# Shaping a minibinder for a NifU family protein

A phenylalanine on a loop between helices is the most distinctive residue of this site, an aromatic ring among aliphatic and charged neighbours. It belongs to the target, a SUF system NifU family Fe-S cluster assembly protein from Chloroflexota.

Target sequence: MQMPDRLDDLYKDIILDHYRRPRNEGLIPDPDLQSTGFNPFCGDQVVLTISLDGDGRISKTGFEGEGCSISQASASMLTTHLCGQTIEEAEALVQTFKGVMQGDELTEEEEDALGDIVALQGVREFPIRIKCALLGWTTLQDAIADYRKTQAG

Starting minibinder, 77 residues: SKKKLARKLWAAAVAGGLKKKYLDVIEEIVEEIEESEDDDEDNGELLEAIEEFREKFYDEMDEADQEVLRFMLKLLQ

This is the structural model for those sequences.
């Protein structure tokens, strides 16, 4: 069932808000997790920094980026949603969002997990922007992989 | 209705990631339609505004913005 037109208006307002007033802009000094993502097709770049608290939960996030409005809005939404989550919860979120951009239908549980990030579903109408939407998320995935290597080694 | 179509165009412009200068112009067009006293099925005013936008900006747009504008024009058909 399609959302009512008013709710569609709400979703586009969420994207626009994060584009015009990005949250968590700026890099964290001495982060626990860090990575840089680059989209070679449009030249978009995102640097993601994350701090963990004593319980291993994400306590603080920061990003800087250059690129299209979709990559910036997506990173703003992602960094806002990560606070309070474990690394494992963040990984699950990445996999859910990657599925959404690939065309997966959301279960009720997945909609709850994504929250306002569901507003990005409309990006699928513009295949050229799908990699823009994913950039921050694949950067997070890489940051987690790098973090785990340093913990093992 | 013309207001409903205008909202669809605005949503497409936002989700398509139009650059700020183009997004600002589309916002102004949509706001004027939303502020009109009537909401009828005559989309001529909206079509004319979007065609003027295309004539002014299309050739300078990058490929991604052009694709978004083409999608928006298709919604008007």

All structures and effects on binding here are a model's best guesses, computed rather than measured. Each mutant is made from the running best and compared with it, and its replacements are kept only if it comes out ahead.

## K4H

Is the K4H mutant worse at binding than the starting design?

Prediction: No, they are comparable. Binder Lys4, in helix 1, only grazes target Asp5, and histidine finds no lasting partner, so there seems to be little to lose.

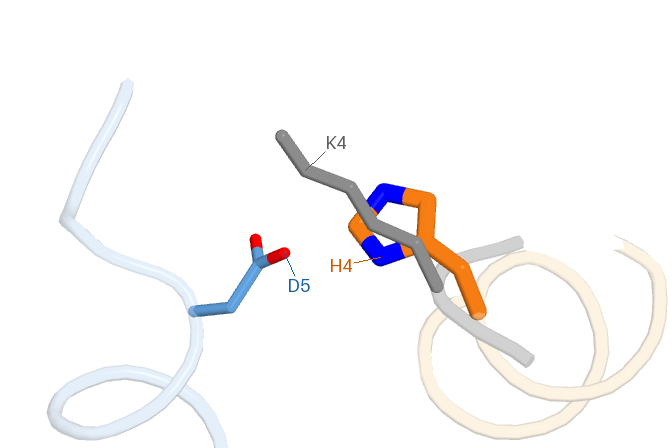
K4H near target Asp5, with the old side chain gray, the new one orange and the target's residues blue. Each close-up shows one of several predicted models, with close polar atoms joined by dashes; the text follows the consensus of the predictions, so the two can differ.

## G17I+A64V

Weaker or stronger: the binder with G17I+A64V?

Prediction: Much weaker. Binder Gly17, in a loop, makes a backbone hydrogen bond to target Arg129, while binder Ala64 in helix 4 rests against target Ile128. The mutant cannot be placed reliably on the target. Branched side chains may crowd either spot, but their effects cannot be separated.

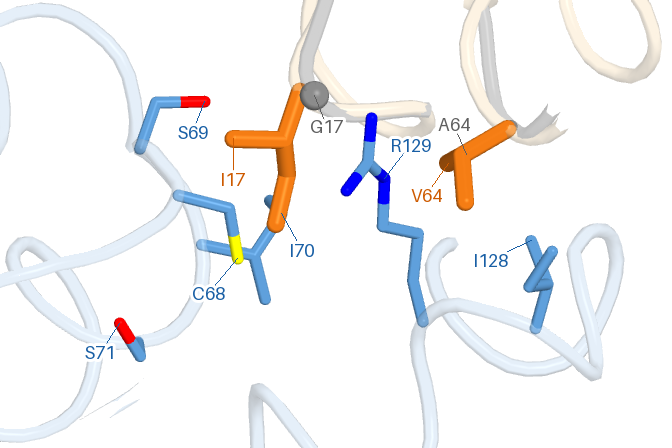
G17I+A64V laid onto the earlier design's pose, with target Ser69, Ile70, Ile128 and Arg129.

## W10E+E63A

How would you characterise the impact of W10E+E63A on the bound state?

Prediction: The bound state is stabilised. In helix 1, binder Trp10 lies against target Lys12 and Leu16. Glutamate gives up the leucine but stays against the lysine and adds a salt bridge to it. Binder Ala11 also gains contact with target Asp8.

Binder position 63, in helix 4, has no steady partner before or after. Neither replacement can take the credit alone, and both enter the running best.

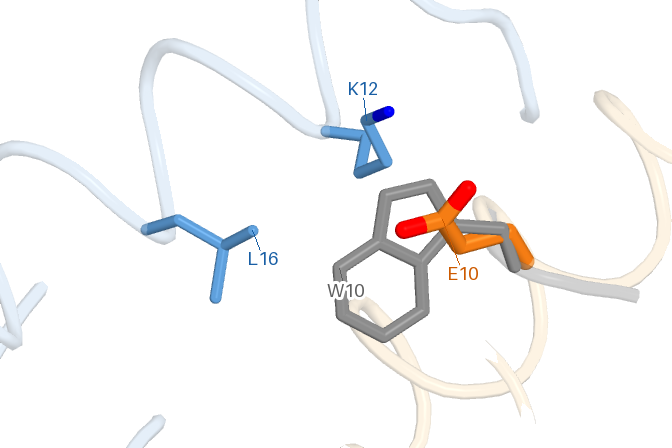
W10E beside target Lys12 and Leu16.

## K20E

Is the K20E mutant worse at binding than the running best?

Prediction: No, it is better. Binder Lys20 in helix 2 holds no steady contact, whereas glutamate forms a hydrogen bond to target Tyr19 and a salt bridge with target Arg20. A carboxylate probably suits this pair because it complements both the hydroxyl and the positive charge. K20E is carried forward.

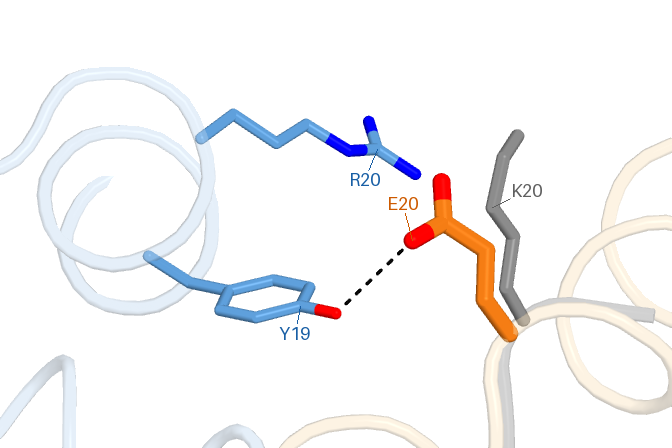
K20E with target Tyr19 and Arg20.

## A11V

Weaker or stronger: the binder with A11V?

Prediction: Much weaker. Binder Ala11 in helix 1 nestles against target Leu7 and Asp8, while valine meets Asp8 and Lys12. Binder Arg7 loses its packing against target Asp9, as does binder Glu67 against target Phe126 and Ile128. Although binder Asp24 gains a salt bridge to target Arg20, the added bulk seems to unsettle the wider fit.

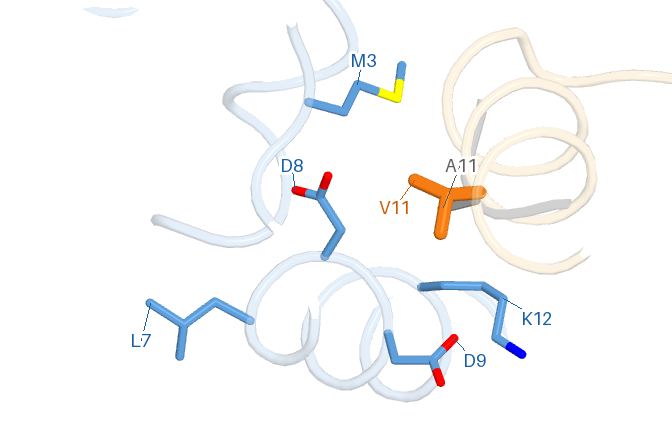
A11V among target Leu7, Asp8, Asp9 and Lys12.

## E10Y

What does E10Y do to the bound state?

Prediction: It is essentially unaltered. Tyrosine at binder position 10 loses the salt bridge to target Lys12 but still lies against that residue. The charge pair therefore looks dispensable, perhaps because a ring along the lysine's carbon chain serves equally well. The running best keeps Glu10.

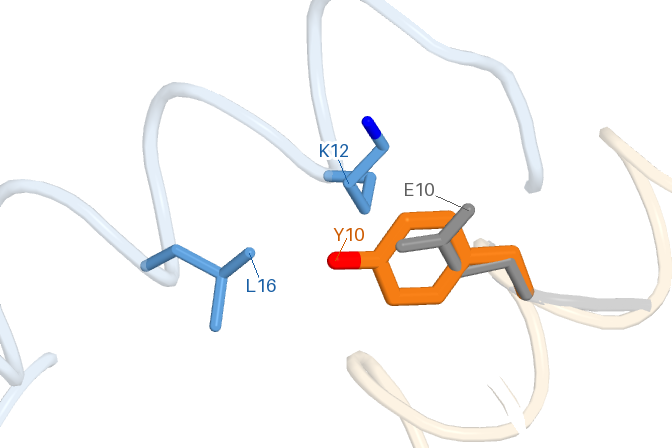
E10Y beside target Lys12 and Leu16.

## E67K

Does the E67K mutant bind less well than the running best?

Prediction: Yes, far less well. Binder Glu67 in helix 4 lies across target Phe126 and Ile128, but lysine only brushes Ile128. Binder Ala11 and Phe71 both lose target Leu7, and new contacts elsewhere do not compensate. Lost packing is a likely cause, and a positive charge may also sit poorly near target Arg129.

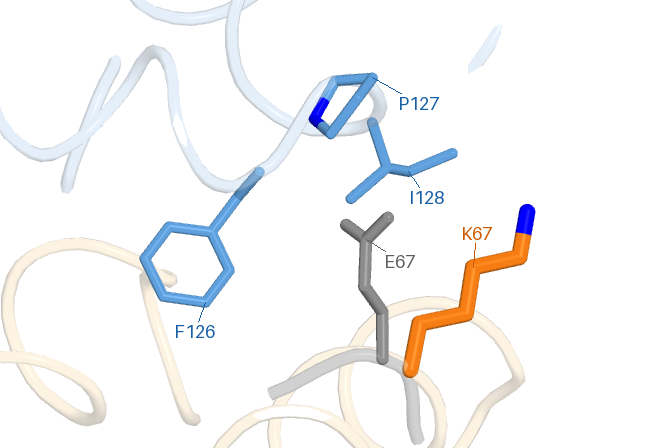
E67K with target Phe126, Pro127 and Ile128.

## D65G+F71W

Weaker or stronger: the binder with D65G+F71W?

Prediction: Much weaker. In helix 4, binder Asp65 forms a salt bridge with target Arg129, and binder Phe71 meets target Leu7, Glu125 and Phe126. No dependable bound arrangement emerges for the mutant. Glycine removes the charge and tends to loosen helices, while tryptophan needs more room, so either could be responsible.

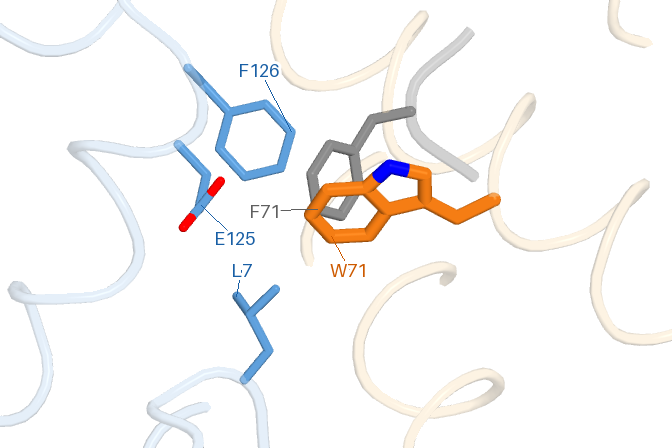
F71W laid onto the earlier design's pose, with target Leu7, Glu125 and Phe126.

## R7E+E10M

How would you characterise the impact of R7E+E10M on the bound state?

Prediction: It is destabilised. Binder Arg7 in helix 1 packs and pairs its charge with target Asp9, and glutamate does neither. Binder Met10 still touches target Lys12, without a salt bridge. Since tyrosine at position 10 is tolerated without that bridge, the charge reversal at position 7 is the likelier cause, though it is not tested alone.

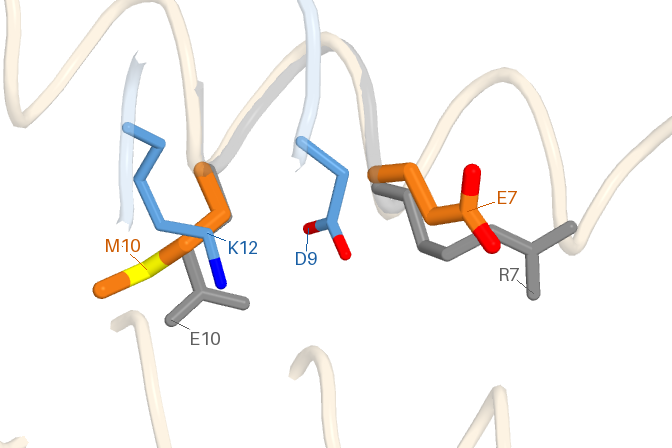
R7E+E10M with target Asp9 and Lys12.

## E67L

Is the E67L mutant worse at binding than the running best?

Prediction: Yes, far worse. Leucine might seem a natural partner for target Phe126 and Ile128, yet it keeps neither of binder Glu67's contacts with them. Binder Arg7 also loses target Asp9, and binder Ala11 loses target Asp8. With both lysine and leucine faring badly, glutamate's combination of reach and negative charge appears to matter.

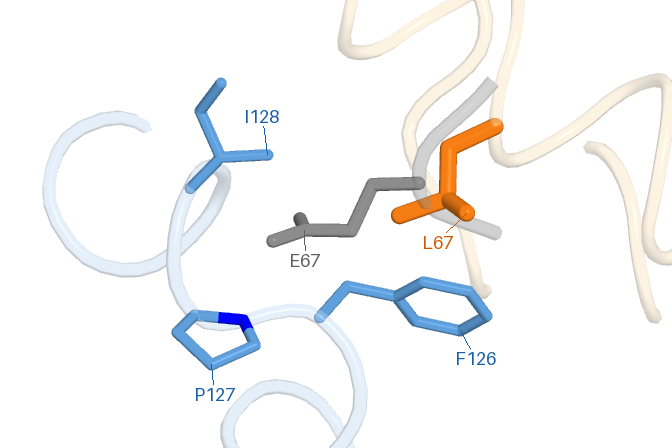
E67L with target Phe126, Pro127 and Ile128.

## V14L+E20S

Weaker or stronger: the binder with V14L+E20S?

Prediction: Much weaker. Binder Val14 in helix 1 fits against target Lys12, Ile15 and Leu16, and binder Glu20 engages target Tyr19 and Arg20. The mutant's placement is uncertain. Leucine may overfill the first site, and serine, short and neutral, cannot supply a salt bridge at the second.

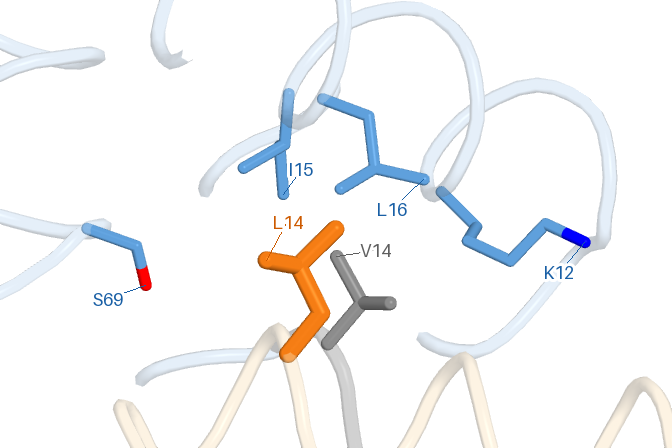
V14L with target Lys12, Ile15, Leu16 and Ser69.

## A11V+A49K

How does A11V+A49K affect the bound state?

Prediction: It is destabilised. Binder Val11 again trades target Leu7 for Lys12, and binder Phe71 loses that leucine too. Binder Lys4 and Asp24 gain salt bridges to target Asp5 and Arg20, respectively. The setback is milder than with A11V alone, but binder position 49 in helix 3 has no steady target contact to explain why.

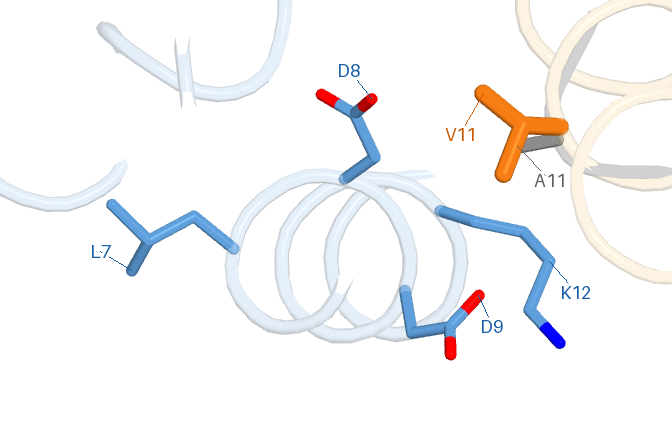
A11V with target Leu7, Asp8, Asp9 and Lys12.

## A12I+E20Q

Does the A12I+E20Q mutant bind less well than the running best?

Prediction: Yes, less well. In helix 1, binder Ile12 presses against target Leu7 and Phe126, which alanine only skims, but binder Ala15 loses target Gly122. Binder Gln20 keeps just a faint touch on target Tyr19 and Arg20. Losing glutamate's hydrogen bond and salt bridge may outweigh the added packing, or the isoleucine may itself disturb the fit.

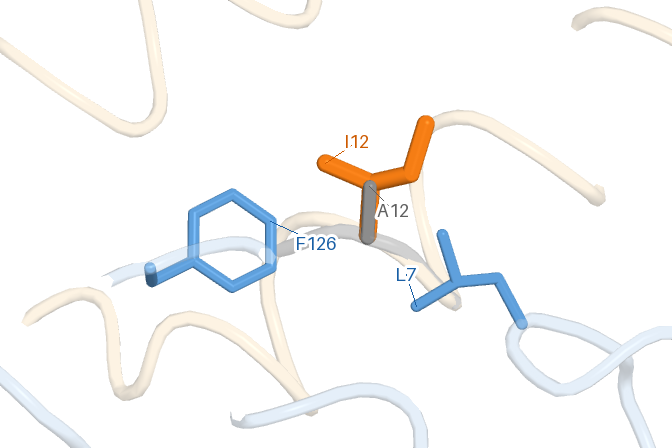
A12I beside target Leu7 and Phe126.

## A11S

Weaker or stronger: the binder with A11S?

Prediction: Neither. Binder Ser11 stays against target Leu7 and hydrogen bonds to the backbone of target Leu7 and Asp8. Set beside valine, this suggests that small size matters more here than polarity. The running best keeps alanine.

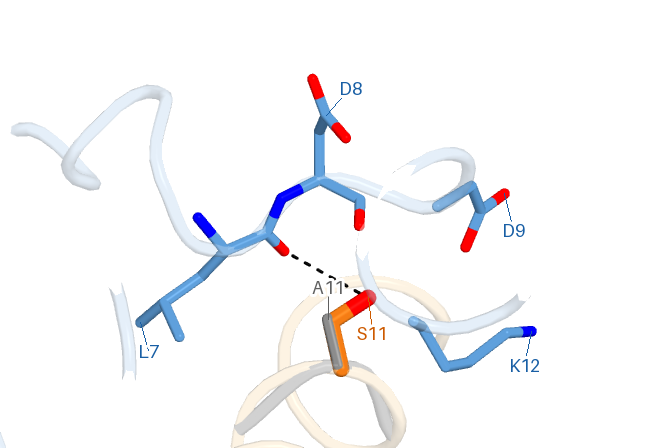
A11S among target Leu7, Asp8, Asp9 and Lys12.

## D24E+D65T

How would you characterise the impact of D24E+D65T on the bound state?

Prediction: It is strongly destabilised. Binder Asp24 in helix 2 has no steady partner in the running best, whereas binder Asp65 pairs with target Arg129. The mutant has no trustworthy modelled position on the target. Both mutants lacking Asp65 fare very badly, which points to its salt bridge, although each carries a second replacement.

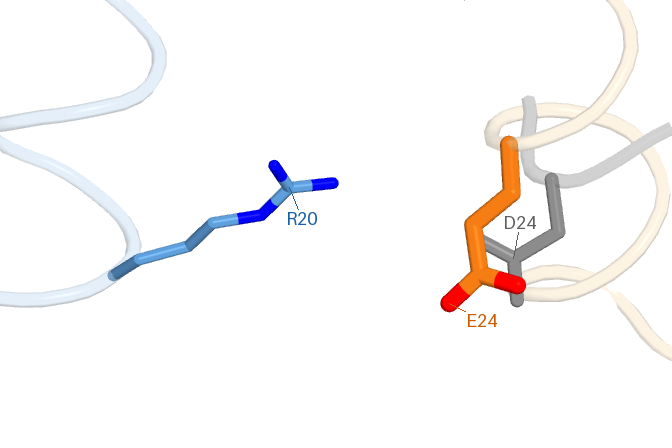
D24E laid onto the earlier design's pose, with target Arg20.

## A11R

Is the A11R mutant worse at binding than the running best?

Prediction: Yes, worse. Binder Arg11 forms salt bridges with target Asp5, Asp8 and Asp9. However, target Leu7 loses contact with binder positions 11 and 71, and binder Arg7 no longer packs against target Asp9. Matching charges apparently cannot make up for the close fit of a small residue.

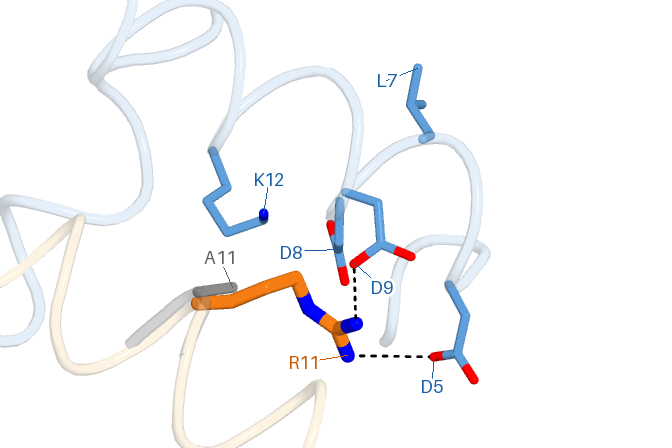
A11R among target Asp5, Leu7, Asp8, Asp9 and Lys12.

## L5A+A15I

Weaker or stronger: the binder with L5A+A15I?

Prediction: Weaker. Binder Ala15 in helix 1 rests on target Gly122, and isoleucine also reaches target Leu7, Lys12, Ile15, Val123 and Phe126. Yet binder Arg7 loses its salt bridge to target Asp9, and binder Ala11 loses target Asp8, suggesting a displaced helix. Binder position 5 has no steady target contact either way, though shortening it could affect the binder's own fold.

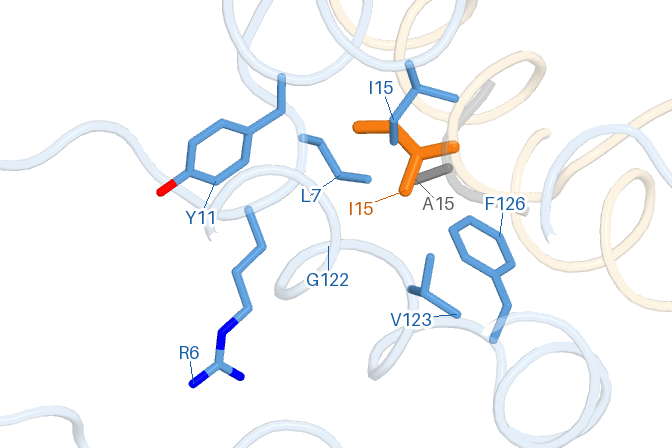
A15I with target Leu7, Ile15, Gly122, Val123 and Phe126.

## The overall best: W10E+K20E+E63A

The best design carries W10E+K20E+E63A. It is predicted to bind far better than the starting design, and its interface is modelled with confidence.

Final sequence: SKKKLARKLEAAAVAGGLKEKYLDVIEEIVEEIEESEDDDEDNGELLEAIEEFREKFYDEMDAADQEVLRFMLKLLQ

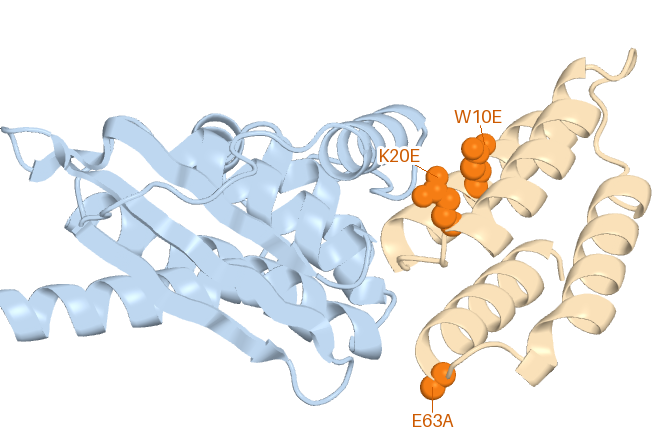
The whole final complex, with the target pale blue, the binder pale orange and the side chains of W10E+K20E+E63A as orange spheres.

## What this target wants from a binder

Along binder helix 1, the predictions favor a close fit: alanine or serine at position 11 against target Leu7 and Asp8. Paired replacements suggest also keeping binder Val14 against target Ile15 and Leu16, binder Ala15 against target Gly122, and binder Arg7 opposite target Asp9. Binder position 10 accepts glutamate or tyrosine beside target Lys12.

In helix 2, they favor glutamate at binder position 20, facing target Tyr19 and Arg20, the only gain traced to a single replacement.

Around target Phe126 and Ile128, they favor binder Glu67, with binder Ala64, Val68 and Phe71 supplying nonpolar packing. Target Arg129 is met by binder Asp65 and the backbone of binder Gly16 and Gly17, which are probably best left in place.

The predictions disfavor valine or arginine at binder position 11, lysine or leucine at 67 and, less certainly, losing the acids at 20 and 65 or enlarging small interface residues. Extra contacts at one position are no guarantee of better predicted binding when the fit suffers elsewhere.